User: My target is a Lactococcus protein containing a Phage-Barnase-EndoU-ColicinE5/D-RelE like nuclease 4 domain, and the sequence may cover just one domain.

Target: MEYDLEFLKNFDGNILPSLINISDLVNVTEKHVSQFRYFYSSDKSEFPEIIIEFKNLHIPHLLGLSKDHHLNLSTYQAREIINNLKRDWNLEYLKSSDEQWFAENKDKLVGVLLLYQLLHVQNCRVLTPLYIINSNFGRRFKRDNVYFIILRSTNNKEYTIELAPMKNHDNVFIPKSLKINDTHVHKCSEISLTFLRSERIKYDKKRGKGRK

Starting minibinder, 63 residues: MSDEELREIAREVAAHFGIFRPSLRIKRHPEFSKVFVEDRDDPDKQLLVIIFDSGEVSPHEMV

In silico complex, binder last:
């Protein structure tokens, strides 16, 4: 239809956010990008093998929608946000409901269409924050809670996905944020990350467990 | 580096992150150590602190 796997593999970021069909974006992302574990080798001795776990619940978060109080939700559940994005939360609705979200986050729609390439490290650079220990440590920490960043430069913009270590795991990471033209990448050093394979997440459904 | 030295470093890092009563777990490797930090007052506050034999320290909030 409008977006399929071949589109994701070849997309160069050349689209206005206003022209993105949000329902098709969510559907293609759910089908080909989310609900996978991505396995990589790394040249960092502390993480020779890295796993990124990407779930459906991360889609609204990367779009800047998981804590939006202006959207008419009884809760900030990712599943409810996804269902509305598939149904009737087009860009006009989101803009009229939250003009600040639109001003700050509309380009994240393009970034989500680039997630396939980001997670496969296709034409990407991989960065890690520089580690500095000094008396001002806490100030830098609050802005740099990210472990590594995958950067895709295209269409005169830099798209980054920031990854943070997952609680209770040694080498598993989850997406923390999606940013456009983030200047903090200048405080990072480059590492080598090689995509090995992806595996569909084996859903361990337990009573009372709704995510992760 | 000794376990006591690793714990001392990790407690200093924890304090910078607002964790004043940390529970620490050390995992040693040949050239570095990982110290997993959990706030005893808030188990959702967790850090991974990587301490290299060079003395370099790499702190990360876990999510």
């Amino acid at each position: 239809m409008e977006y399929d796997l071949e589109f994701l593999k070849n997309f160069d970021g050349n689209i206005l956010p206003s022209l993105i069909n949000i329902s098709d974006l969510v559907n293609v992302t759910e089908k080909h990008v989310s609900q996978f574990r991505y396995f990589y080798s790394s040249d960092k001795s502390e993480f020779p093998e890295i796993i990124i776990e990407f779930k459906n619940l991360h889609i609204p978060h990367l779009l800047g929608l998981s804590k939006d109080h202006h959207l008419n939700l009884s809760t900030y559940q990712a599943r409810e946000i996804i269902n509305n994005l598939k149904r009737d939360w087009n860009l006009e609705y989101l803009k009229s409901s939250d003009e600040q979200w639109f001003a700050e986050n509309k380009d994240k729609l393009v970034g989500v269409l680039l997630l396939y390439q980001l997670l496969h490290v296709q034409n990407c650079r991989v960065l890690t924050p520089l580690y500095i220990i000094n008396s001002n440590f806490g100030r830098r920490f609050k802005r740099d809670n990210v472990y590594f960043i995958i950067l895709r430069s295209t269409n005169n913009k830099e798209y980054t996905i920031e990854l943070a270590p997952m609680k209770n795991h040694d080498n598993v990471f989850i997406p923390k944020s999606l940013k456009i033209n983030d200047t903090h990448v200048h405080k990072c050093s480059e590492i080598s990350l090689t995509f090995l394979r992806s595996e569909r997440i084996k859903y361990d459904k337990k009573r009372g467990k709704g995510r992760k | 580096m000794s376990d006591e030295e690793l714990r001392e470093i990790a407690r200093e890092v924890a304090a910078h992150f607002g964790i004043f009563r940390p529970s620490l777990r050390i995992k040693r490797h040949p050239e570095f150590s990982k110290v997993f930090v959990e706030d005893r007052d808030d188990p959702d506050k967790q850090l991974l602190v990587i301490i290299f034999d060079s003395g370099e320290v790499s702190p990360h909030e876990m999510v």

Where does the binder sit?

Expert: It covers target strand residues, including Y131, Y147 and P165, and loops around E46, F141 and K167. Most contacts come from the binder's strands and C-terminal tail. Every structure and binding outcome here is computed by a prediction model, not measured.

User: I only have budget for variants that improve binding. Does M62I qualify?

Expert: It doesn't; predicted binding drops sharply. In the binder's tail, M62 lies against target P165, M166 and K167, and with isoleucine no reliable complex emerges. A shorter, branched side chain may fit there less well than flexible methionine.

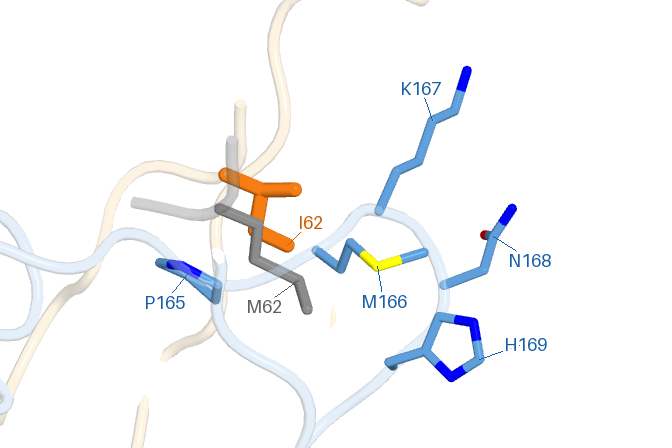
M62I beside target P165, M166 and K167, with the old side chain gray, the new one orange and target residues blue. Here and below, any dashes link polar atoms that lie close in one sampled model; the text goes by what most predictions agree on, which may be fewer bonds.

User: Is the interaction likely to be reinforced by V57T?

Expert: No, it is predicted to be badly undermined. Binder V57, on strand 4, only grazes target Y131 and I133, yet the variant has no dependable placement. Threonine adds polarity beside hydrophobic residues, but such faint contacts don't explain so large a loss.

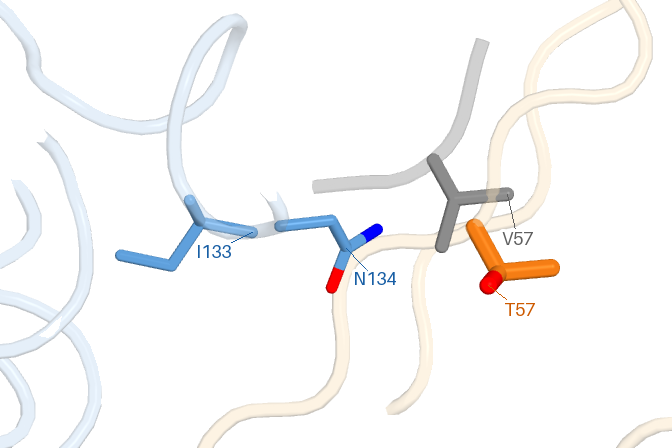
V57T near target I133 and N134.

User: What does F17W/L48W/S58V do to binding?

Expert: It greatly weakens predicted binding. Binder F17 on helix 1 meets target F141, L48 on strand 3 meets target F47, and S58 on strand 4 meets target Y131. The variant's position is uncertain. The tryptophans may crowd the interface, though no single replacement can be blamed.

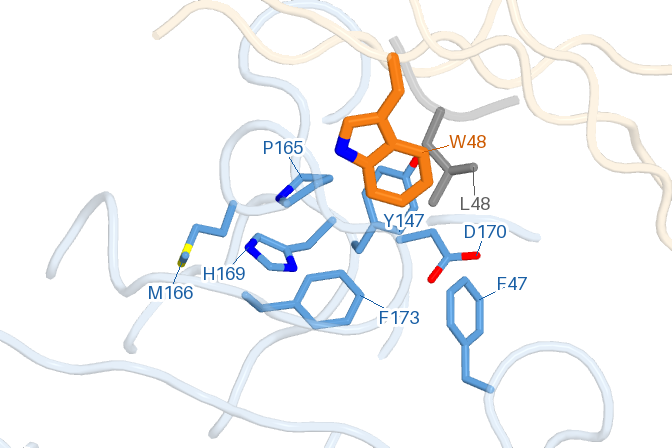
L48W among target residues including F47, Y147 and P165.

User: Would F17L/H60L/E61T outcompete the running best?

Expert: No, it is expected to lose heavily. Besides shrinking binder F17, it alters strand 4, where H60 rests on target Y147 and P165, and E61 on target N145. No trustworthy new contacts emerge, and the replacements' effects can't be separated.

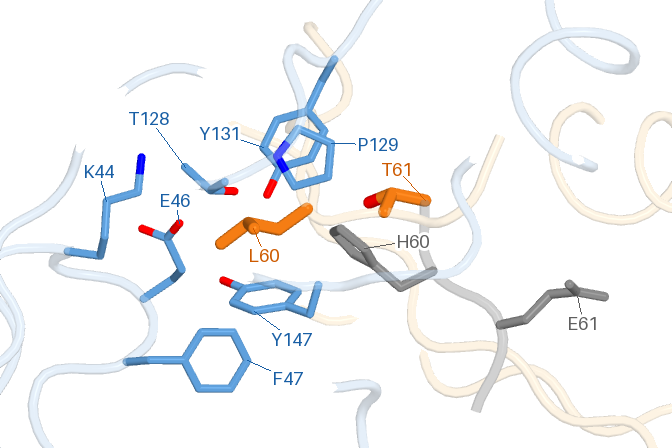
H60L/E61T overlaid on the earlier design's pose, near target P129, Y131 and Y147.

User: Does H16Y/P59V/H60R earn a place in my budget?

Expert: It does; predicted binding rises greatly, making it the running best. On helix 1, binder H16 only brushes target G138, while P59 on strand 4 has no steady partner; Y16 and V59 both settle against target F141. Binder R60 keeps the contact with target Y147, trades P165 for N145, and hydrogen-bonds to the V146 backbone.

Elsewhere, binder E12 gains target F137, binder V63 gains target N145, and binder E61 leaves N145 for a salt bridge with target R143. Added hydrophobic packing and arginine's reach plausibly help, but the credit belongs to the set.

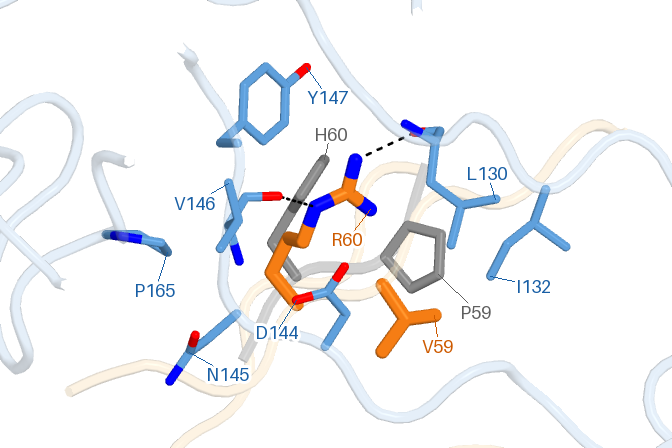
P59V/H60R with target I132, N145, V146 and Y147.

User: Is F52L likely to reinforce the interaction?

Expert: No, the modelled interaction suffers severely. Binder F52, on strand 3, lies against target E46, and the leucine variant finds no convincing placement. A flat ring may cover the glutamate's carbon chain better.

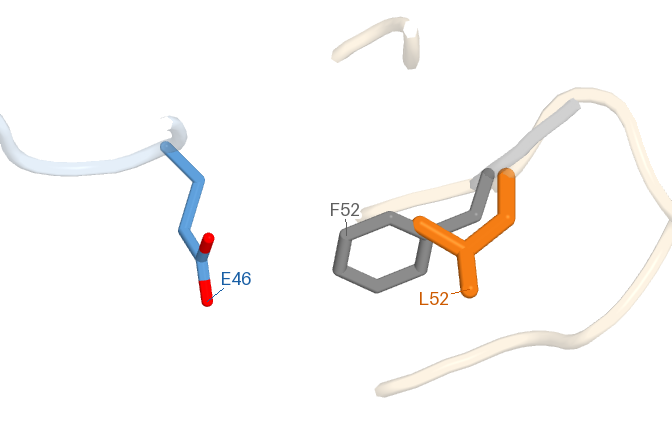
F52L overlaid on the earlier design's pose, beside target E46.

User: What does Q46D do to binding?

Expert: It weakens computed binding drastically. On strand 3, binder Q46 touches target K167 and hydrogen-bonds to the backbone and side chain of target N168. With aspartate, the binding mode is unresolved. Being shorter and lacking an amide donor, it probably cannot reproduce those bonds.

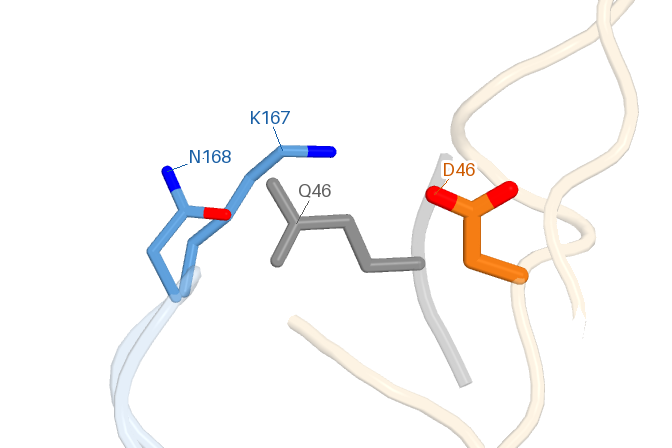
Q46D beside target K167 and N168.

User: Would Y16F/R21N/M62F outcompete the running best?

Expert: No, it is predicted to fall far behind. Binder Y16 contacts target F141, loop residue R21 has no steady partner, and M62 lines target P165 through K167. The variant cannot be placed reliably. Losing methionine is a suspect, given M62I, but isn't isolated here.

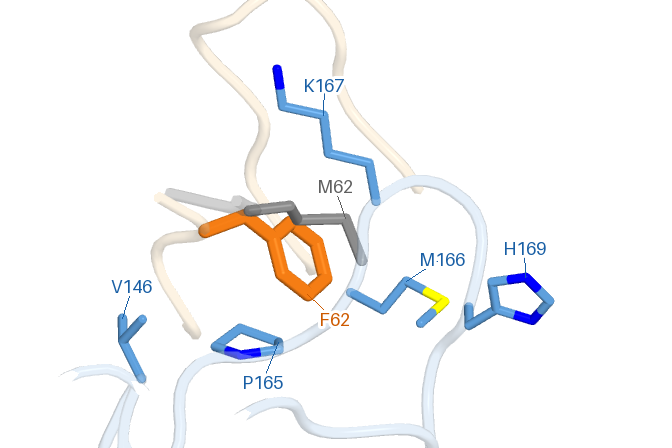
M62F near target P165, M166 and K167.

User: Does E31D/K34A/E38R qualify for my budget?

Expert: It doesn't; expected binding plunges. Binder K34, on strand 2, rests against target E46 and F47 and hydrogen-bonds to the E46 backbone. Binder E31 and E38 merely skim target S45 and N168, respectively. No clear complex results. Alanine cannot match lysine's reach, though the other replacements may also matter.

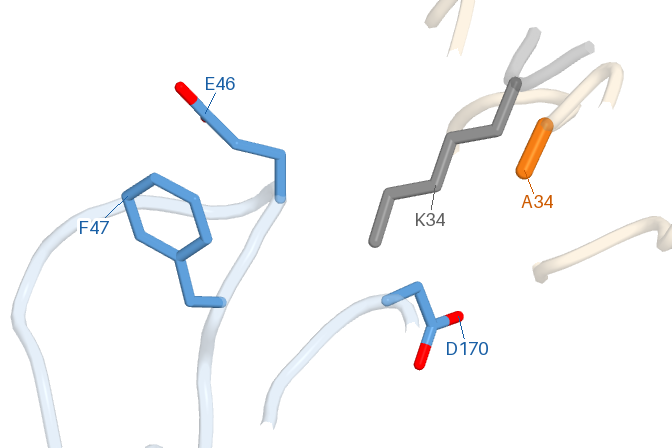
K34A with target E46, F47 and D170.

User: Is the interaction likely to be reinforced by E61R?

Expert: Yes, it is predicted to be reinforced, and E61R joins the running best. Binder E61 forms a salt bridge with target R143. Arginine pairs with target D144 instead, keeps the backbone hydrogen bond to it, and lies along D144 and N145. Binder F17 also reaches D144.

These gains apparently outweigh the costs: the new positive charge sits near target R140, and binder V13, Y16 and V59 lose touch with target F141.

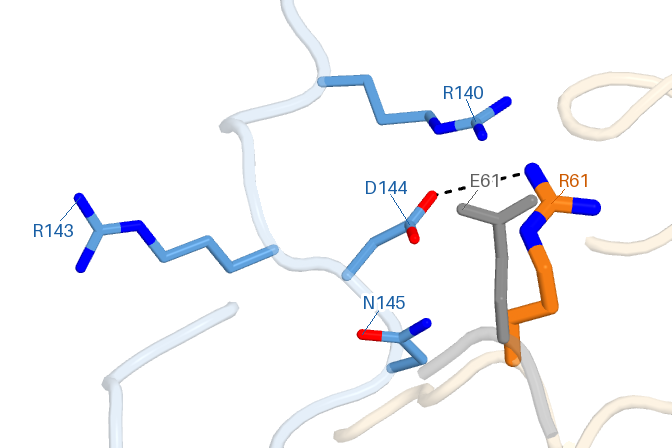
E61R among target R140, R143, D144 and N145.

User: What does K45R do to binding?

Expert: Nothing notable; predicted binding holds steady, so K45 stays. Neither side chain at this strand 3 position engages the target consistently. Binder F17 loses its contact with target D144, at no evident cost.

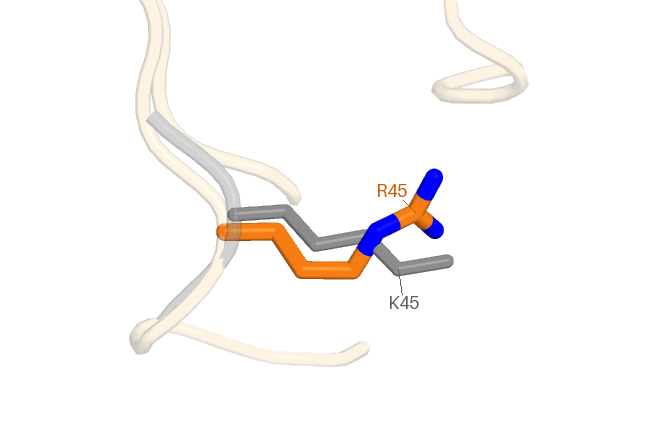
K45R, with no target residue close enough to draw.

User: Would F32R/I50E/V63M beat the running best to the target?

Expert: No, it is expected to lose by a wide margin. Binder F32 covers target S45 and E46, and binder I50 covers E46 and F47. The tail's V63 nestles against target N145, A164 and I174, with backbone hydrogen bonds to P165 and K167. The variant has no settled position. Glutamate might repel target E46, or methionine might crowd the tail, but neither is tested alone.

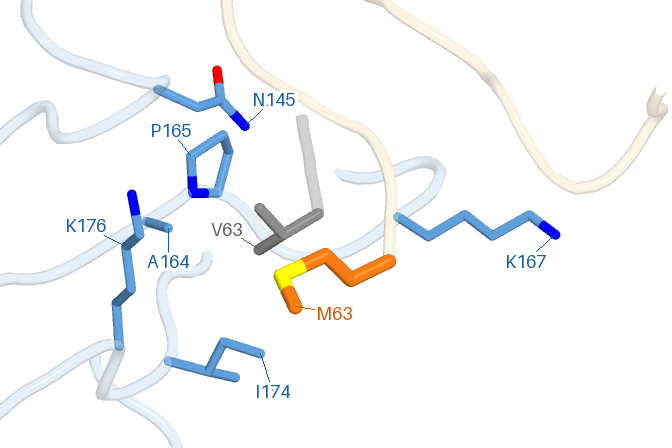
V63M among target N145, A164, I174 and K176.

User: Is E56T worth my budget?

Expert: It isn't; computed binding is flat, so E56 stays. On strand 4, binder E56 hardly reaches target I132 and N134. Threonine does lean on I132, but an added contact need not bring a gain.

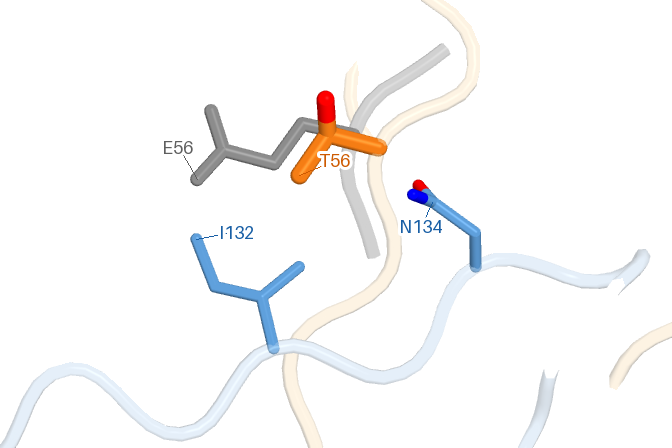
E56T beside target I132 and N134.

User: Is Y16F/K27E/M62L likely to reinforce the interaction?

Expert: No, the prediction is much weaker, with no credible bound arrangement. Binder Y16 now contacts target F137 and R140, hydrogen-bonding to the R140 backbone. On strand 1, binder K27 forms a salt bridge with target D170. Hydroxyl loss, charge reversal and another change to binder M62 could each contribute.

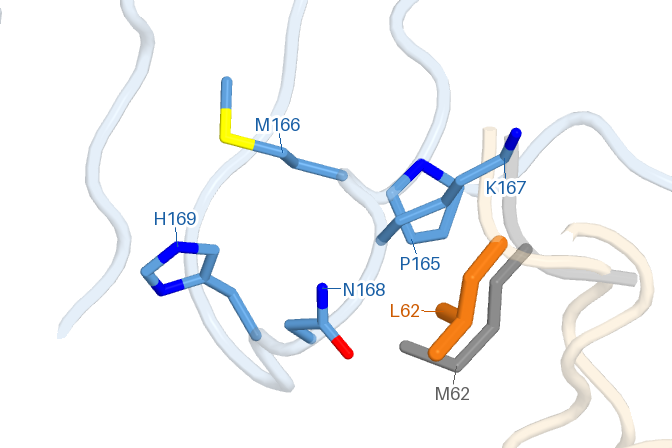
M62L near target P165, M166 and K167.

User: What does Y16F/I50V/M62R do to binding?

Expert: It weakens modelled binding severely, leaving the new contacts undefined. The binder loses the Y16 hydroxyl, shortens I50 beside target E46 and F47, and puts a positive charge near target K167. Y16F always accompanies an M62 replacement, so its own effect is unknown.

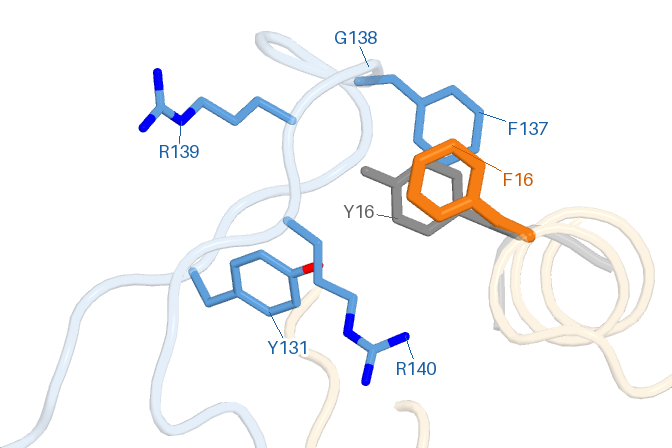
Y16F overlaid on the earlier design's pose, near target F137 and R140.

User: Would F32H outcompete the running best?

Expert: No, it is predicted to lose. On strand 2, histidine keeps phenylalanine's contact with target E46 but drops S45. The smaller, more polar ring probably covers this loop less well.

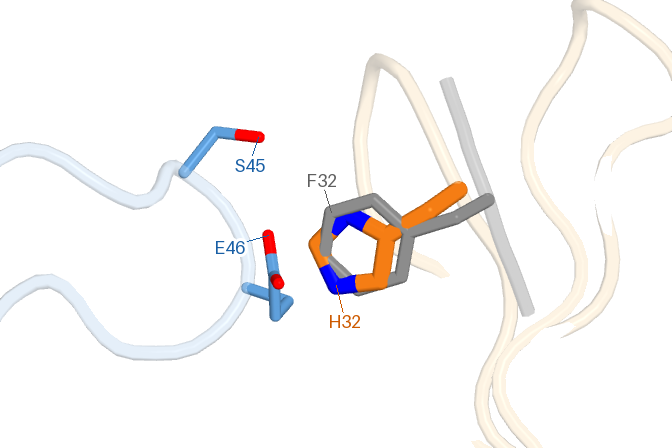
F32H beside target S45 and E46.

User: Does F52Y qualify for the budget?

Expert: It qualifies; predicted binding goes up, and it is carried forward. Tyrosine preserves the ring's contact with target E46 and adds a hydrogen bond to it, while binder F17 leaves target D144. Together with F52L, this suggests that the ring matters and the hydroxyl adds to it.

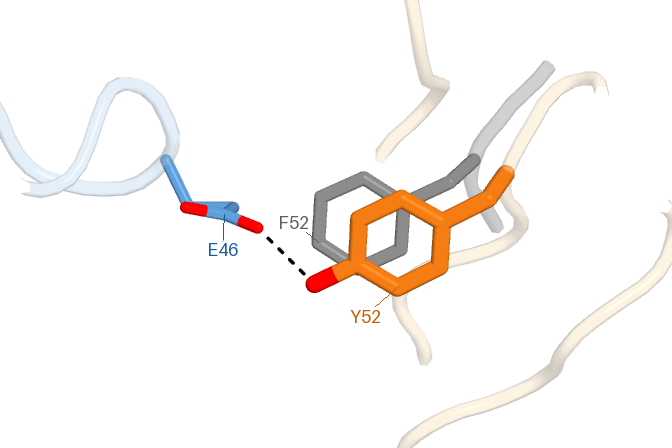
F52Y beside target E46.

User: Which design is best overall?

Expert: H16Y/F52Y/P59V/H60R/E61R, which has a confidently modelled interface and is predicted to bind far better than the start.

Final sequence: MSDEELREIAREVAAYFGIFRPSLRIKRHPEFSKVFVEDRDDPDKQLLVIIYDSGEVSVRRMV

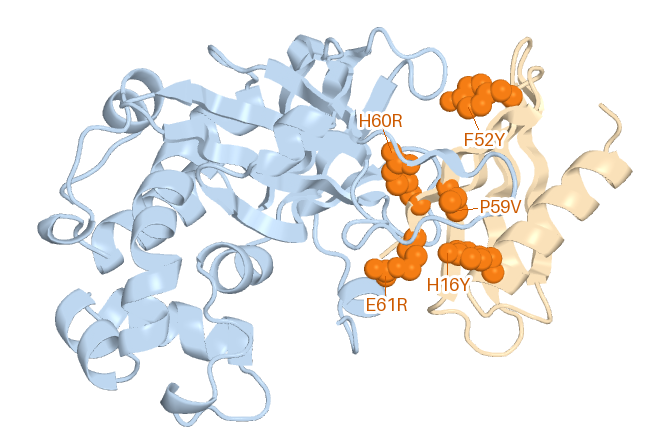
The final complex, target pale blue and binder pale orange, with side chains that differ from the start as orange spheres.

User: What does this target want from a binder?

Expert: The predictions favor aromatic and hydrophobic side chains over the target's nonpolar patch: in the final complex, binder Y16 meets target F137, while binder F17 and V59 cover target Y131 and I133. They favor arginines at binder 60 and 61, reaching the target backbone and D144, although positions 16, 59 and 60 improve only as a group. Around target E46, they prefer binder F32 and Y52.

They also favor keeping the binder's flexible M62 along target P165 through K167, its Q46 amide at target N168, and valine at 57. Binder K27, K34, L48, I50 and V63 look worth preserving, on evidence from combined replacements only. The changes they discourage most directly are isoleucine at 62, threonine at 57, aspartate at 46, leucine at 52 and, less strongly, histidine at 32.